A binder for this site on the ribosomal processing cysteine protease Prp, from Lachnospiraceae, must cover a largely helical surface where greasy side chains alternate with polar ones. Burying hydrocarbon is favorable, but burying a polar group without a partner is costly.

The target sequence is MIRVTVLKDQNLYREFSCIGHAGFDEYGQDIVCAAVSMLVINTINSISSFTKDAISVSSNEEEGRIVCQLPESYSDGCKLLIDSMLLGIREVSEQYGPEFITLTIKEV

The starting binder, a 71-residue minibinder, is MRLRFARSPFERELLDAQDRMLDPVLEKLRENGDFDDFMESPEGIELIEEFQRSVQEEIEKIVEERRRRRQ

All structures and binding outcomes here come from computation, and none has been measured. Each mutant is compared with the parent, meaning the best design so far.

At the start, the binder's N-terminal loop lies against target Ile41 and a neighboring strand. Its first helix covers target Ala34 and Met38, residues from all three helices surround target Phe50, and the third helix runs from target Leu80 to Ile31.

The first mutant combines Arg4His, Phe5Trp and Phe35Leu, and predicted affinity decreases. In the parent, loop residue Arg4 only grazes target Glu61, Phe5 nestles among target Ile41, Ile66 and the Ser59 to Gly64 stretch, and Phe35 in the second helix meets target Phe50. The mutant cannot be placed reliably. Tryptophan may be too large for that niche, but no edit is tested alone.

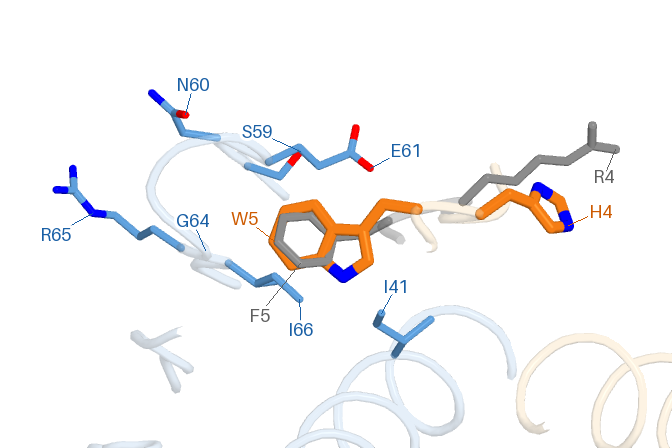
Phe5Trp and Arg4His near target Ile41, Glu61 and Ile66, with old side chains gray, new ones orange and target residues blue. In every panel, a dashed line is a polar contact in that particular model; the text follows the consensus of the predictions, so the two can differ.

With Phe5Met, Leu22Gln and Arg70Ala, the design is inferior by the score. Methionine keeps target Glu61, Gly64 and Ile66 but loses Ile41, Ser59 and Asn60. Gln22, in the first helix, stays against target Phe50 and adds a hydrogen bond to target Ser46. Near the C-terminus, Ala70 gives up everything arginine held, including a salt bridge to target Asp30 and a hydrogen bond to the target Asp25 backbone.

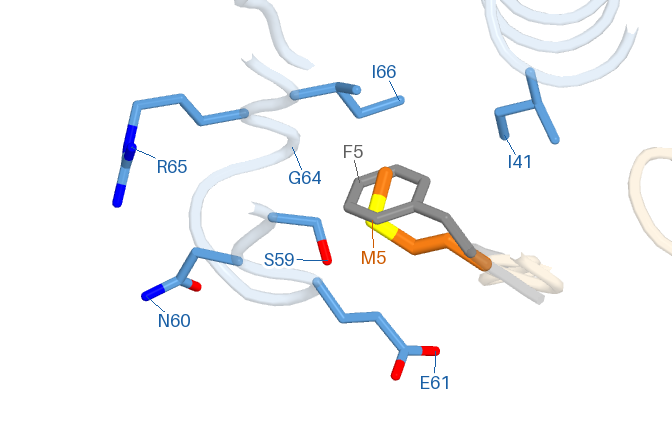
Phe5Met beside target Ile41, Ser59, Glu61 and Ile66.

Phe5Met returns with Glu64Val and Arg70Met, and predicted affinity is essentially unchanged. Met5 again covers less than phenylalanine, Val64 drops a marginal contact with target Gln95 and Tyr96, and Met70 retains only target Ile31. Neither the ring at 5 nor the salt bridge at 70 seems indispensable, although new contacts, such as Gln56 with target Leu39, may compensate.

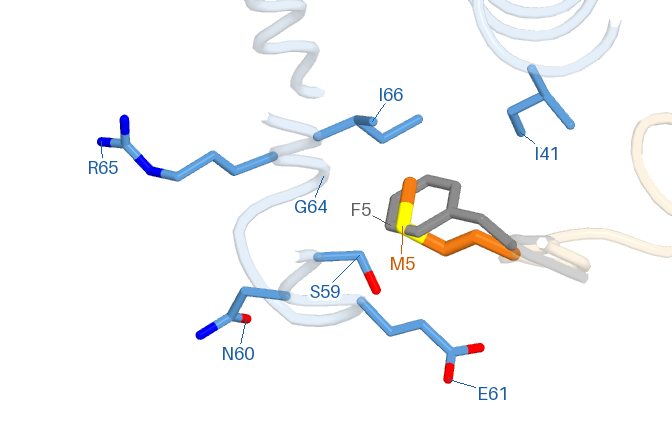
Phe5Met among target Ile41, Asn60, Gly64 and Ile66.

Gln52Leu, alone in the third helix, decreases predicted affinity. Glutamine hydrogen-bonds to target Asn42 and touches target Leu81 and Ser84, while leucine keeps only Leu81. A plausible reading is that a branched hydrocarbon suits this partly polar spot poorly, occupying space without pairing with its neighbors.

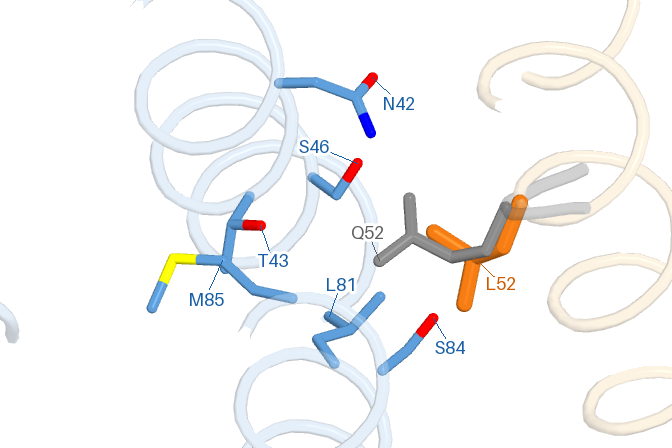
Gln52Leu near target Asn42, Leu81 and Ser84.

The pair Leu3Asp and Leu22Asn is far inferior by the score. In the parent, Leu3 rests on target Ile41 and Ile44, its backbone bonded to target Asn45, and Leu22 lies against target Phe50. No dependable binding mode emerges for the mutant. Both edits put short polar groups against hydrophobic surfaces, where shedding water would probably go unrewarded.

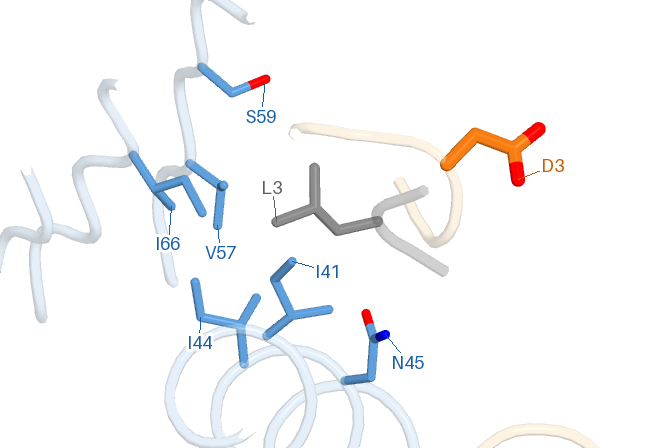
Leu3Asp, laid onto the parent's pose, near target Ile41, Ile44 and Asn45.

Predicted affinity increases with Gln52Ala and Glu60Phe. Alanine surrenders the bond to target Asn42 and scarcely reaches target Leu81 and Ser84. Further along the third helix, Glu60 sat near the like-charged target Glu91, whereas phenylalanine contacts target Leu39 and Val92. Gln56 also gains a hydrogen bond to target Ser84. Trading repulsion for hydrophobic burial is an attractive explanation, but the credit cannot be divided. Both edits enter the parent.

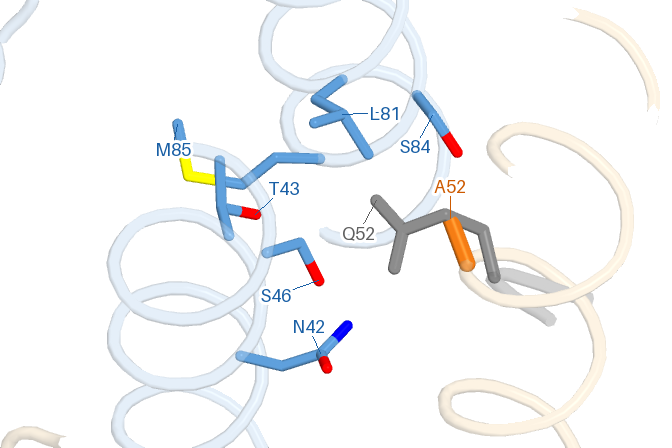
Gln52Ala near target Asn42, Leu81 and Ser84.

Leu3Val, Phe5Thr and Leu26Phe together bring a large decrease in predicted affinity. The parent's Leu3 and Phe5 share target Ile41 and Ile66, while Leu26 in the first helix touches target Ser49 and Phe50. The mutant's placement is too uncertain to read contacts from. Shrinking both loop residues may loosen that anchor, or the new ring may crowd the Phe50 patch.

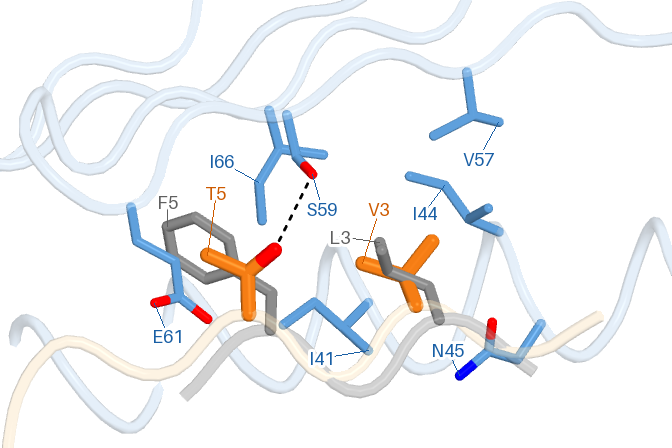
Phe5Thr and Leu3Val near target Ile41, Ser59 and Ile66.

A mutant carrying Glu49Trp and Ile59Trp, both in the third helix, is far inferior by the score. Position 49 touches target Leu80 either way. Trp59 keeps target Met38 but exchanges Ala35 for Asn42, and Arg67 loses its hold on target Val32 and the Tyr27 backbone. Those distant losses suggest that added bulk displaces the helix.

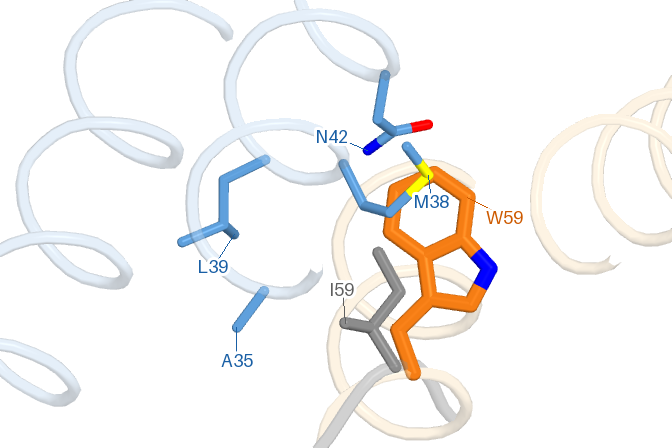
Ile59Trp among target Ala35, Met38, Leu39 and Asn42.

Predicted affinity decreases sharply with Phe60Tyr and Val63Glu. Tyrosine preserves the contacts with target Leu39 and Val92 and hydrogen-bonds to the target Gly88 backbone. Glu63 bonds to target Tyr96 but occupies valine's place against target Ile31 and Ala35. Burying a carboxylate there probably costs more than the new bonds repay, though tyrosine may share the blame.

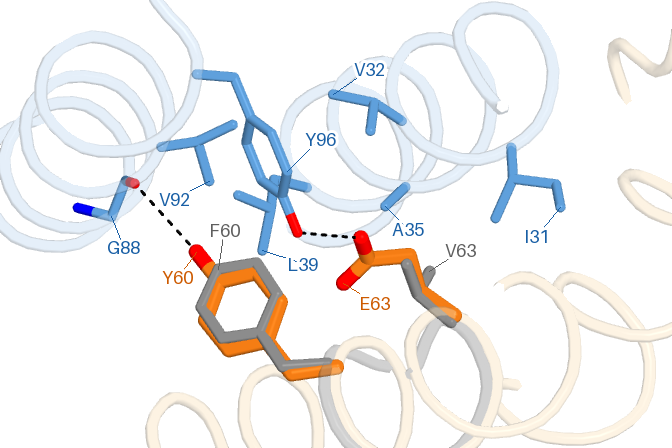
Phe60Tyr and Val63Glu near target Ile31, Ala35, Leu39, Gly88 and Tyr96.

Glu64Tyr leaves the design about level by the score. The parent's glutamate hydrogen-bonds to target Tyr96, and the tyrosine finds no lasting partner. As with valine earlier, position 64 seems tolerant, perhaps because water can replace such a bond. The parent stays.

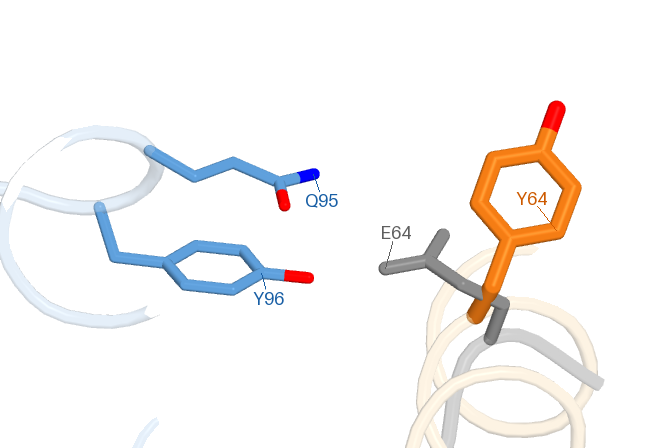
Glu64Tyr beside target Gln95 and Tyr96.

With Arg66Ala, predicted affinity increases. Both side chains touch target Ile31 from the third helix, while Arg7 gains target His21 and Arg67 loses target Val32. These contacts do not clearly explain the gain. Alanine favors helices and may provide the useful contact without confining a long, charged chain. The edit is carried forward.

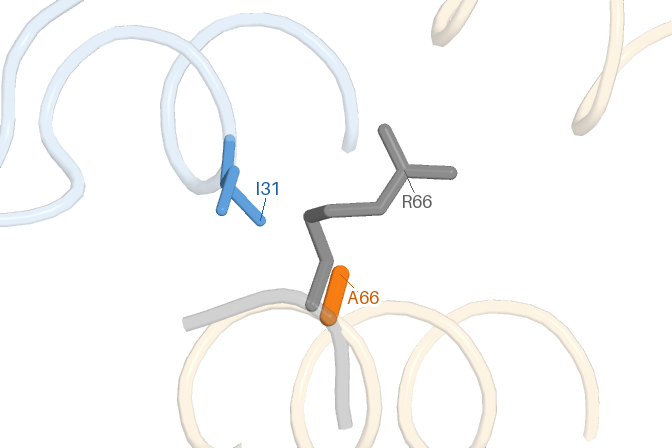
Arg66Ala against target Ile31.

Gln56His with Arg70Ala is inferior by the score. Histidine remains beside target Leu39 and Ser84 but lacks glutamine's hydrogen bonds to the serine's side chain and backbone. Ala70 again abandons target Asp30 and the loop before it, and Phe60 slips off target Leu39. Any of these losses could matter.

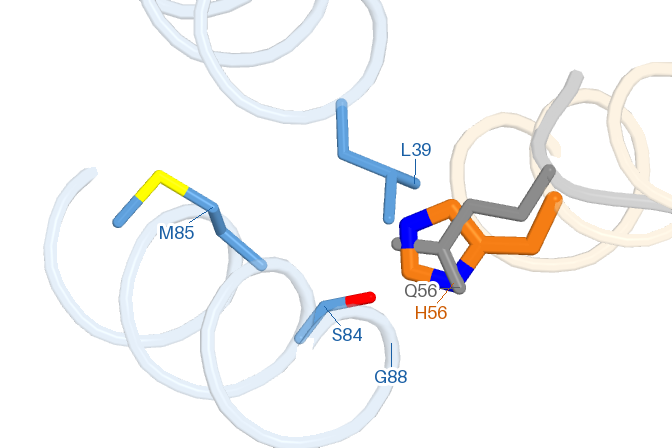
Gln56His near target Leu39, Ser84 and Gly88.

Leu26His and Ala52Val produce a steep decrease in predicted affinity. His26 keeps target Ser49 but loses Phe50. Val52 reaches target Leu81, while Val55 leaves target Asn42 and Gln56 loses a bond to target Ser84. Valine, like leucine before it, may fit awkwardly here, and histidine probably weakens the hydrophobic cover over Phe50.

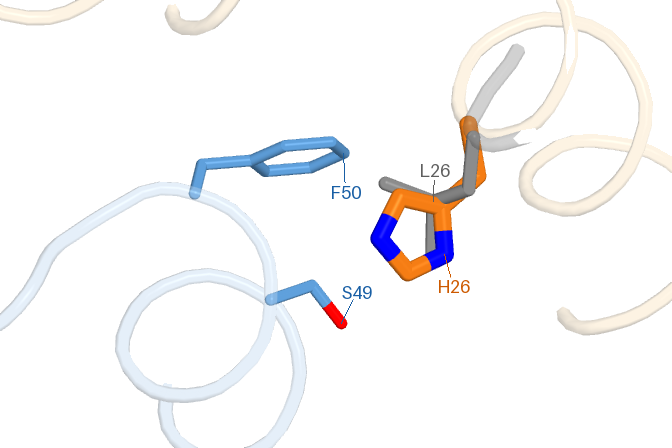
Leu26His beside target Ser49 and Phe50.

The single edit Phe51Trp, in the third helix, is superior by the score. Tryptophan maintains the contact with target Phe50 and adds a hydrogen bond to target Ser46, which phenylalanine cannot make. Leu47 also joins the Phe50 cluster. The indole seems well matched to a spot where an aromatic ring adjoins a hydroxyl, and this mutant becomes the parent.

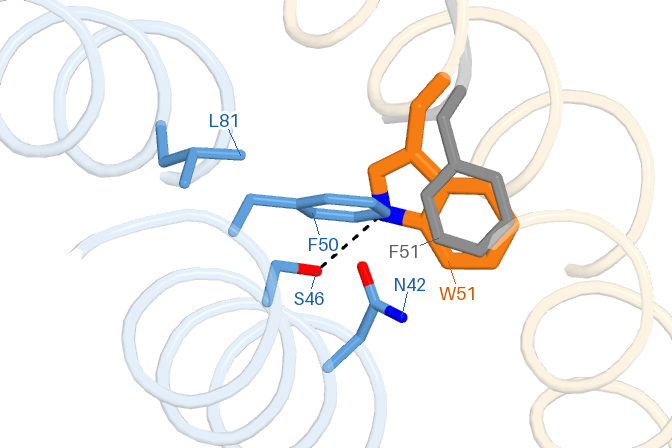
Phe51Trp near target Ser46 and Phe50.

When Gln56Phe accompanies Arg67Leu, predicted affinity decreases. Phe56 leaves target Leu39 and Ser84 for Gly88 and Glu91, and Phe60 loses target Leu39 and Gly88. Leu67 keeps arginine's contacts with target Ile31 and Tyr96 and adds Gly28. Position 56 is the likelier cause, since both of its replacements forfeit the Ser84 bonds, but neither is tested alone.

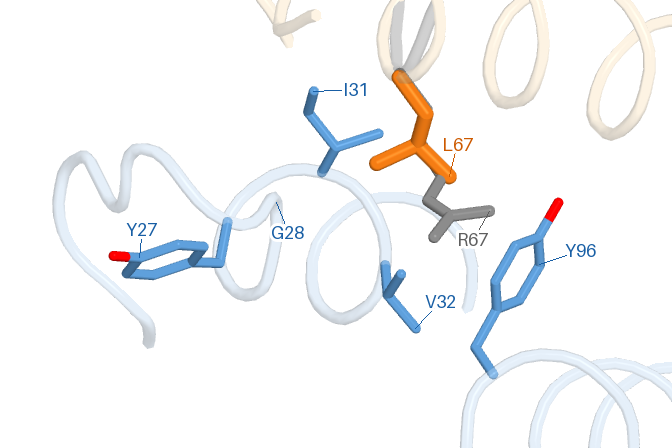
Arg67Leu near target Gly28, Ile31 and Tyr96.

Ile45Leu makes no appreciable difference to predicted affinity. Early in the third helix, isoleucine touches target Asp76, and leucine extends to target Leu80 as well. The extra contact at this edge apparently adds little, and the parent is unchanged.

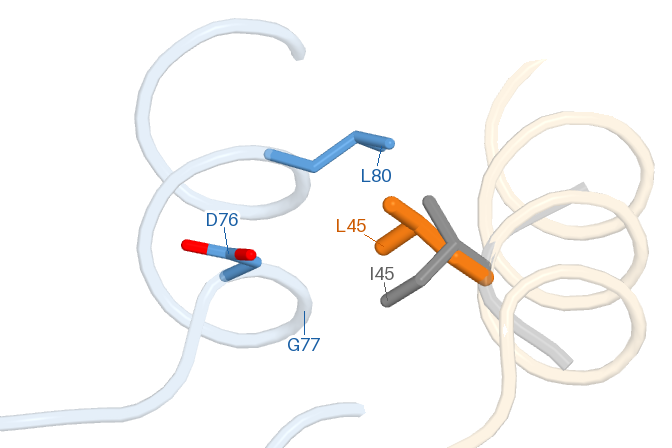
Ile45Leu near target Asp76, Gly77 and Leu80.

Combining Gln18Thr, Ile45Leu and Ile48Leu increases predicted affinity. Thr18, in the first helix, keeps target Met38 but loses hydrogen bonds to target Asn42 and Asn45. Leu45 touches target Asp76. Leu48 stays on target Phe50 while shifting from Leu81 to Gly77, and Phe35 regains target Phe50. Since Ile45Leu alone is neutral, the gain probably involves position 18 or 48, perhaps through a better fit around Phe50. All three edits are kept.

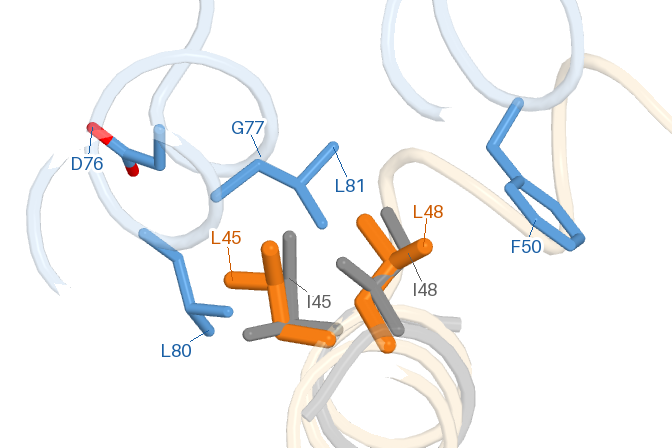
Ile48Leu and Ile45Leu near target Phe50, Asp76, Gly77 and Leu81.

This mutant is the best design overall, far superior to the start by the score and with a confidently predicted interface. It carries Gln18Thr, Ile45Leu, Ile48Leu, Phe51Trp, Gln52Ala, Glu60Phe and Arg66Ala.

Its sequence is MRLRFARSPFERELLDATDRMLDPVLEKLRENGDFDDFMESPEGLELLEEWARSVQEEIFKIVEEARRRRQ

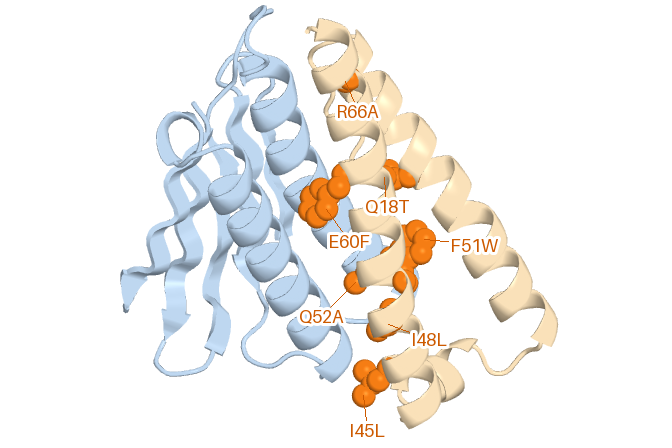
The final complex, with the target pale blue, the binder pale orange and side chains that differ from the start as orange spheres.

For this target, the predictions favor hydrophobic cover over several patches. Binder Leu3 and Phe5 hold target Ile41 and Ile66, with methionine apparently tolerable at 5. Phe10, Leu14 and Leu15 cover target Ala34 and Met38. Leucines at 22, 26 and 48 help enclose target Phe50, as does Trp51, which also bonds to target Ser46. Along the third helix, the favored pattern is alanine at 52 and 66, glutamine at 56 to pair with target Ser84, isoleucine at 59, phenylalanine at 60 against target Leu39 and Val92, and valine at 63 against target Ile31. Arg70 is a reasonable partner for target Asp30, while positions 45 and 64 appear permissive.

The predictions disfavor mutants with polar groups at binder positions 3, 22, 26 or 63, branched hydrocarbons at 52, rings at 56, or tryptophan at 5 or 59. An acid facing target Glu91 also looks best avoided. Most of these warnings rest on combined edits, so they are provisional. Throughout, a new hydrogen bond appears to help when the surrounding hydrophobic fit also suits the side chain that makes it.